Researcher: The target is a LuxR C-terminal-related transcriptional regulator from the Vibrio harveyi group, possibly just one domain of it. The site spans helical surface and an adjoining loop, and the binder is a nanobody.

Target sequence: KVCQGLSAIIKGDNWLSRKLLDQLVNYYKGKESNNVVDPAIEVELTRREIQVLKMLKEGGSNMEIADSLFISEHTIKSHLYNIFRKLEVKNRTQATSWAKRNL

Starting nanobody: QVQLQESGGGLVQAGGSLRLSCAASGNIHDDILFGWYRQAPGKEREFVAGIDLVEPSLADSVKGRFTISRDNAKNTVYLQMNSLKPEDTAVYYCAAFDLRIREKYWGQGTQVTVSS

How do they meet?

Modeller: The structures and binding outcomes here are all predictions, with no measurements behind them. Numbering is sequential along each chain, not by an antibody scheme. The binder's CDR1, CDR3 and framework gather around the target's loop residue F70. CDR2 reaches the target's R48, I71 and S72, while CDR3 also lies against the target helix carrying Q51, M55 and E58. Each mutant is compared with the working design, the best so far, initially this starting nanobody.

Researcher: Does D to E at position 52 hurt the nanobody's binding?

Modeller: Yes, predicted binding suffers greatly. In CDR2, D52 rests against the target's R48 and forms a salt bridge with it. Glutamate keeps the charge but adds a methylene, and the mutant has no reliable placement on the target. Reach probably matters as well as charge.

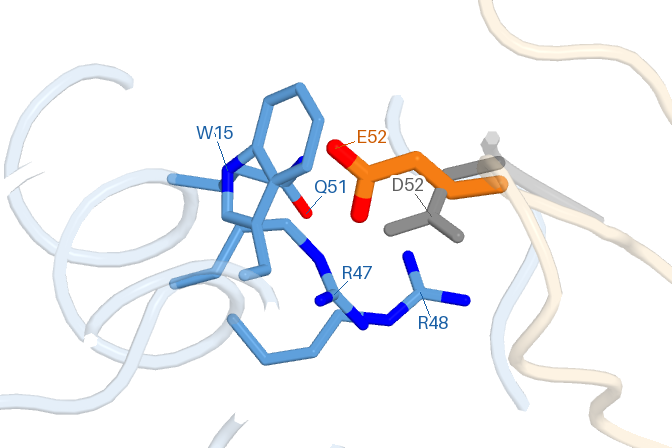
D to E at position 52, overlaid on the earlier pose, with the old side chain gray, the new one orange and target residues W15, R47, R48 and Q51 blue. These views use one predicted model apiece and draw its polar contacts as dashes; only those that persist from model to model count as bonds in the text.

Researcher: True or false: F to Y at position 34 would cost the binder some binding.

Modeller: True, binding is predicted to fall. F34 in CDR1 only grazes the target's F70, yet adding a hydroxyl leaves the binding arrangement uncertain. So faint a contact does not explain the loss.

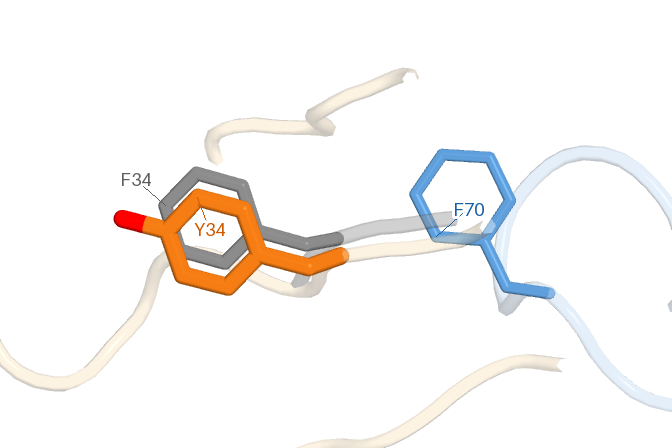
F to Y at position 34, with target residue F70.

Researcher: Does G to L at position 50 bring stronger binding than the working design has?

Modeller: No, modelled binding weakens sharply. G50 in CDR2 sits just within reach of the target's F70, and with leucine no convincing complex emerges. Glycine has only a hydrogen for a side chain, so there may be no room for a branched hydrocarbon.

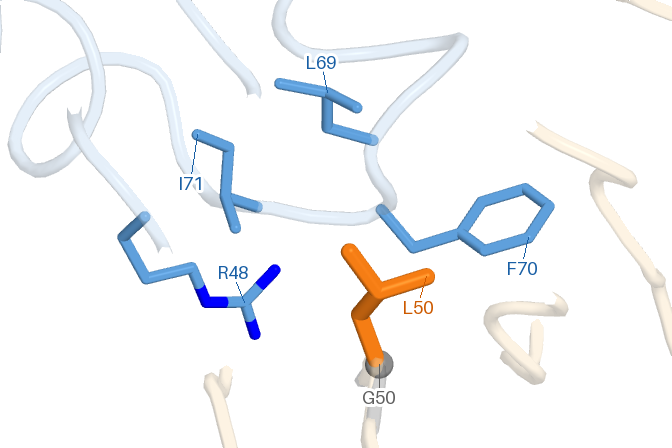
G to L at position 50, overlaid on the earlier pose, with target residues R48, L69, F70 and I71.

Researcher: True or false: G to N at position 35 changes binding very little.

Modeller: False; predicted binding deteriorates badly. This CDR1 glycine also brushes the target's F70, and the mutant cannot be placed with confidence. Asparagine plausibly crowds the space beside that ring, while bringing a polar amide to a nonpolar surface.

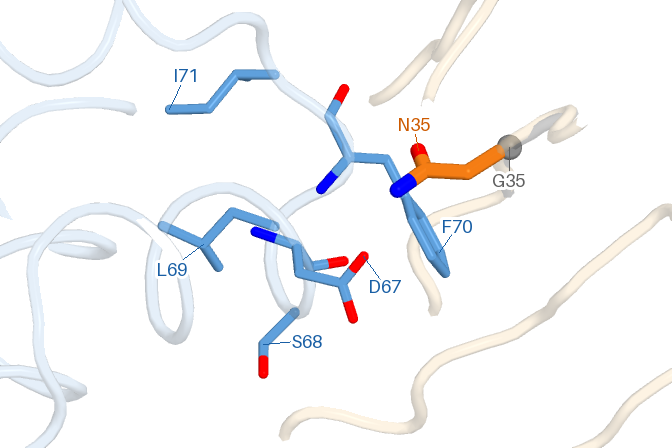
G to N at position 35, overlaid on the earlier pose, with target residues D67 through I71.

Researcher: Does L to F at position 58 reduce affinity?

Modeller: Yes, computed affinity drops a long way. L58 in CDR2 has only a glancing contact with the target's S72, and phenylalanine leaves the binder without a dependable orientation. The ring might disturb the binder's own packing, but the contacts do not reveal the cause.

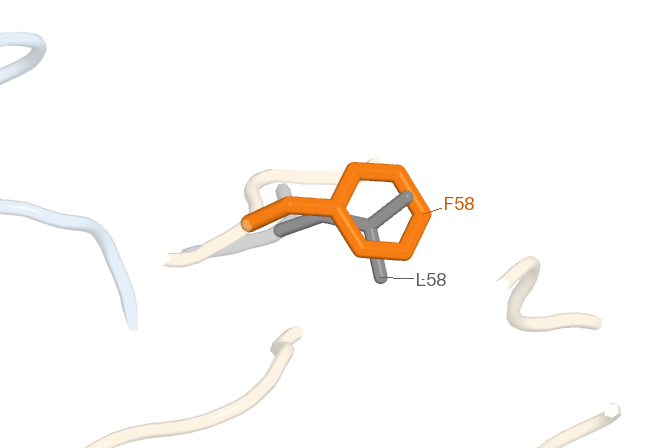
L to F at position 58, with no target residue near enough to draw.

Researcher: Does S to D at position 57 hurt binding?

Modeller: No, it is predicted to help greatly. S57 in CDR2 lies against the target's I71 and hydrogen-bonds to the backbone of its S72. Aspartate keeps both contacts, meets the target's T75, and adds hydrogen bonds to the S72 and T75 side chains. A carboxylate can accept bonds from both hydroxyls, which likely explains the gain. D57 joins the working design.

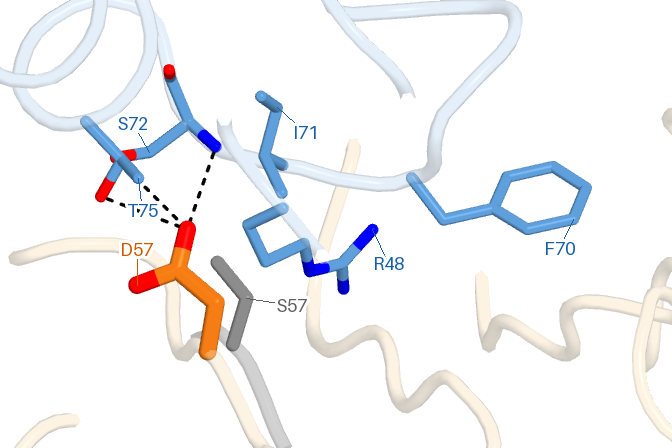
S to D at position 57, with target residues I71, S72 and T75.

Researcher: True or false: D to T at position 52 would cost this new working design some binding.

Modeller: True, and the predicted loss is large. The binder's D52 now hydrogen-bonds to the target's Q51 as well as pairing with its R48. With threonine, no trustworthy complex appears. A neutral, branched side chain cannot replace the salt bridge, and the earlier glutamate result suggests that both charge and geometry count.

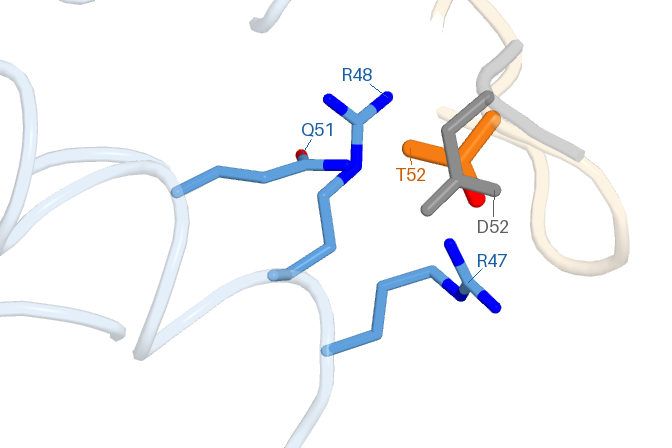
D to T at position 52, overlaid on the earlier pose, with target residues R47, R48 and Q51.

Researcher: Does F to P at position 97 bring about stronger binding?

Modeller: No, binding is expected to be much weaker. F97 in CDR3 lies across the target's M55, S68 and F70, whereas proline reaches only F70. The binder also shifts: its Y37 loses contact with the target's F70 and a hydrogen bond to the D67 backbone, and its D52 no longer nestles against the target's R48. The broad aromatic ring seems to help seat the whole interface, though proline may also distort the backbone.

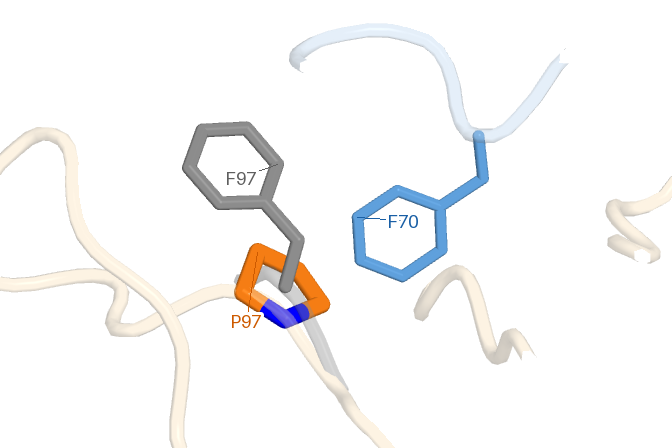
F to P at position 97, with the old binder overlaid on the new pose beside target residue F70.

Researcher: True or false: with D57 present, G to L at position 50 changes binding very little.

Modeller: False; modelled binding again deteriorates severely. The binder's G50 now skims both R48 and F70 of the target, and leucine still yields no credible placement. The extra hydrogen bonds at position 57 apparently cannot compensate for bulk here.

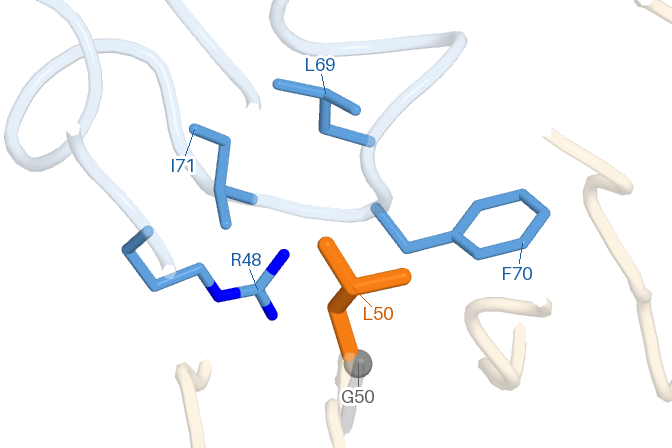
G to L at position 50, superimposed on the earlier pose, with target residues R48, L69, F70 and I71.

Researcher: Does R to I at position 102 reduce affinity?

Modeller: No, predicted affinity increases. R102 in CDR3 forms a salt bridge with the target's E58 and a hydrogen bond to the backbone of its K54. Isoleucine gives up both and simply stays against E58, so the contacts alone do not explain the gain. Perhaps those polar bonds fail to repay the cost of immobilizing arginine and stripping away its water. I102 is carried forward alongside D57.

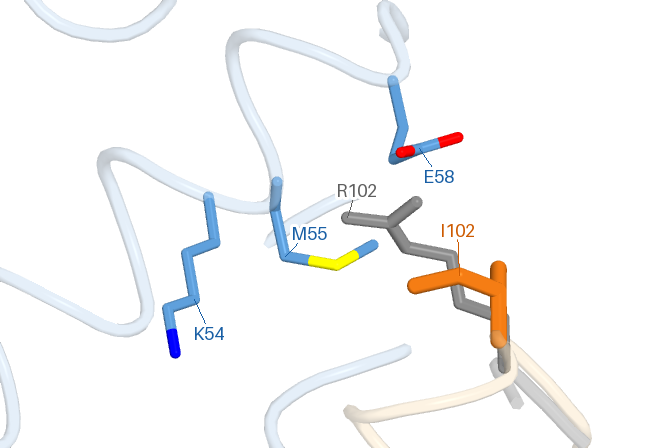
R to I at position 102, with target residues K54, M55 and E58.

Researcher: With both of those in place, does D to E at position 52 hurt binding?

Modeller: Yes, it again does heavy damage to predicted binding. Aspartate engages the target's R48 and Q51, while the glutamate mutant has no well-defined position. The same result in two backgrounds strengthens the inference that the shorter acid fits this spot.

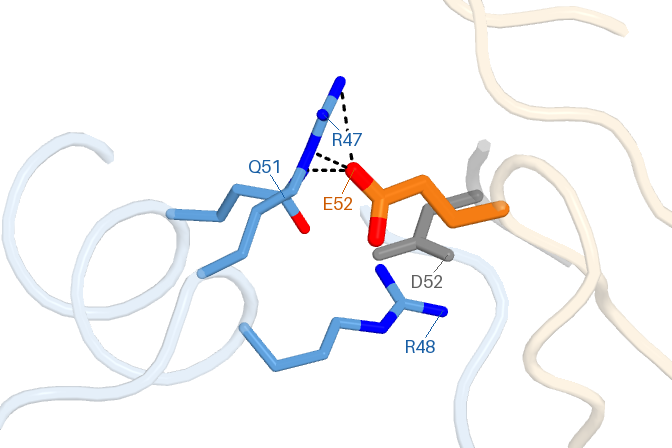
D to E at position 52, with target residues R47, R48 and Q51.

Researcher: True or false: E to W at position 55 would sacrifice some binding.

Modeller: True, computed binding falls steeply. E55 in CDR2 hydrogen-bonds through its own backbone to the target's R48. Tryptophan loses that bond and instead meets the target's R18, outside the original site. Even a backbone contact can depend on the side chain, and the large indole may not fit the arrangement that supports it.

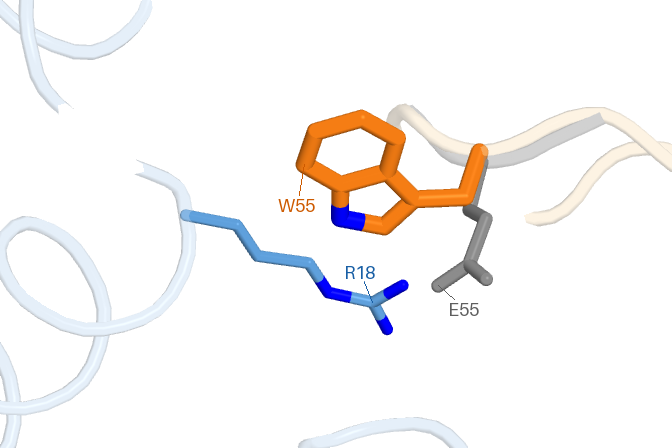
E to W at position 55, with the old binder overlaid on the new pose beside target residue R18.

Researcher: Does I to F at position 102 give stronger binding than the working design?

Modeller: No; predicted binding roughly matches it. Phenylalanine keeps isoleucine's contact with the target's E58 and also reaches its M55. Aromatic rings often sit well against methionine, but the added contact brings no clear benefit here, so I102 stays.

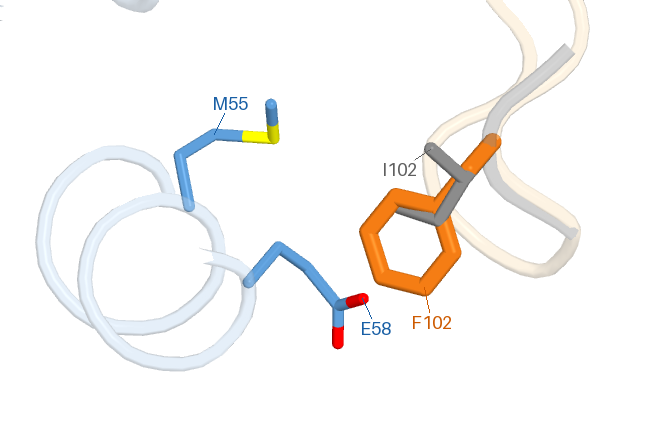
I to F at position 102, with target residues M55 and E58.

Researcher: True or false: I to M at position 102 changes binding very little.

Modeller: True, as modelled. Methionine likewise adds the target's M55 to the existing E58 contact. Branched, aromatic and flexible side chains fare alike, suggesting that nonpolar character matters more here than exact shape. The working design keeps isoleucine.

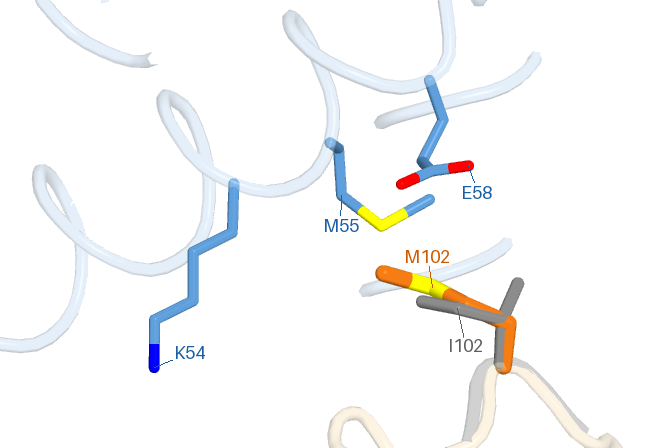
I to M at position 102, with target residues K54, M55 and E58.

Researcher: Does L to V at position 53 reduce affinity?

Modeller: Yes, affinity is predicted to decrease. L53 in CDR2 leans on the target's R47, which valine scarcely reaches. Arginine offers a hydrocarbon stem as well as a charged tip, and leucine's extra length probably lets it make use of such a surface.

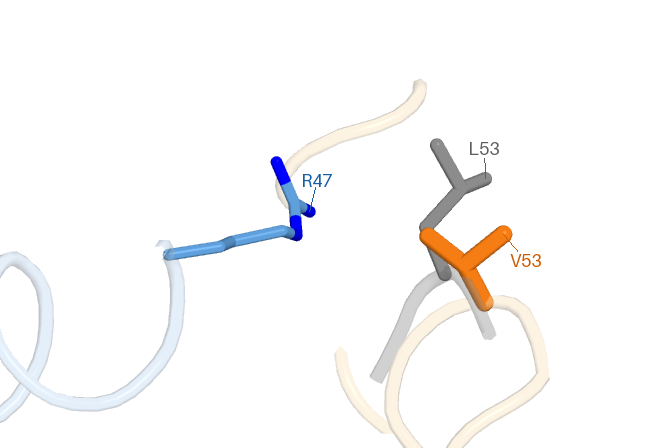
L to V at position 53, with target residue R47.

Researcher: Does E to N at position 55 hurt binding?

Modeller: No, predicted binding is essentially unchanged. Asparagine preserves the backbone hydrogen bond to the target's R48 and also settles against that residue. The negative charge therefore seems dispensable, and tryptophan's loss more likely reflects its bulk or hydrophobicity. With no clear gain, the binder retains E55.

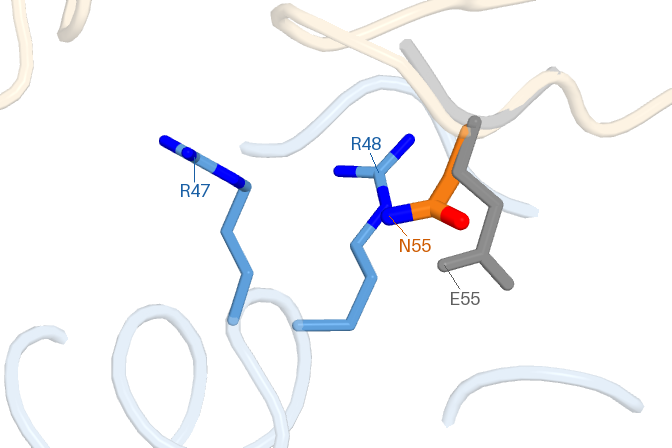
E to N at position 55, with target residues R47 and R48.

Researcher: True or false: L to F at position 33 would cost some binding.

Modeller: True, a large loss is expected. L33 in CDR1 fits against the target's L69 and F70, but with phenylalanine the complex becomes uncertain. Both side chains are hydrophobic, so the likely problem is a larger, stiffer ring in a close-fitting space.

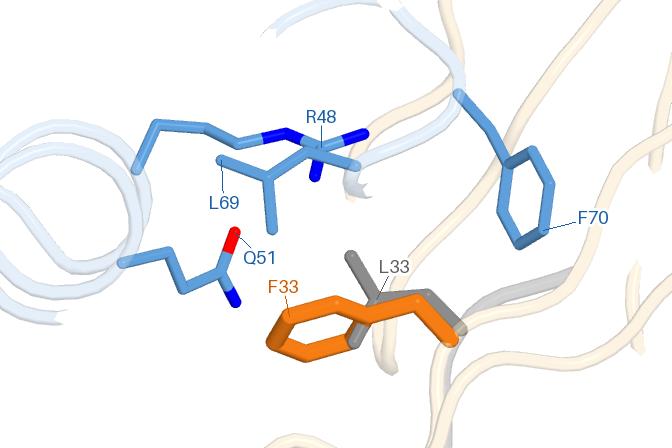
L to F at position 33, with target residues R48, Q51, L69 and F70.

Researcher: Which design comes out best overall?

Modeller: The one combining S to D at position 57 with R to I at position 102. It is predicted to bind far better than the starting nanobody, and its interface is modelled with confidence.

Final sequence: QVQLQESGGGLVQAGGSLRLSCAASGNIHDDILFGWYRQAPGKEREFVAGIDLVEPDLADSVKGRFTISRDNAKNTVYLQMNSLKPEDTAVYYCAAFDLRIIEKYWGQGTQVTVSS

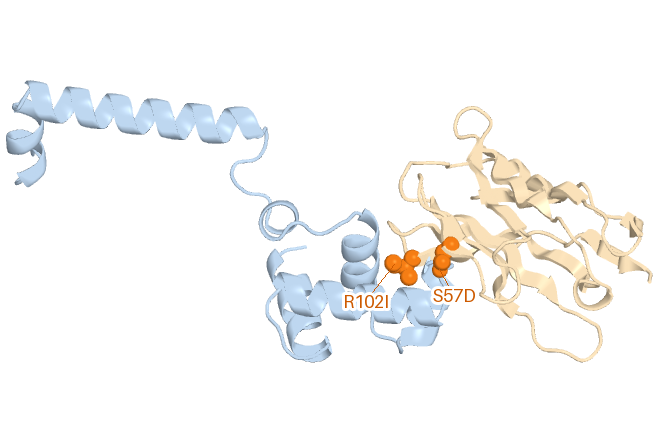
The whole final complex, with the target pale blue, the binder pale orange and its changed side chains, D57 and I102, as orange spheres.

Researcher: What does this target want from a binder?

Modeller: The predictions favor a snug, largely nonpolar enclosure for the target's F70, built from the binder's L33, Y37, F47, A95, F97 and K104, with glycines at 35 and 50 apparently leaving room. The binder's Y37 and K104 also bond to the target's D67, and its L99 covers the target's Q51, K54 and M55, although no mutant tests those three binder positions, or 47 and 95.

In CDR2, they favor aspartate at 52 for the target's R48 and Q51, aspartate at 57 for its S72 and T75, and leucine at 53 for its R47. Binder position 55 accepts glutamate or asparagine, both preserving the backbone bond, and position 102 does similarly well with isoleucine, phenylalanine or methionine.

They argue against added bulk at binder positions 33, 35, 50 and 58, tyrosine at 34, a longer or neutral replacement at 52, valine at 53, tryptophan at 55 and proline at 97. At 102, they prefer a nonpolar side chain to arginine, despite the salt bridge that arginine offers.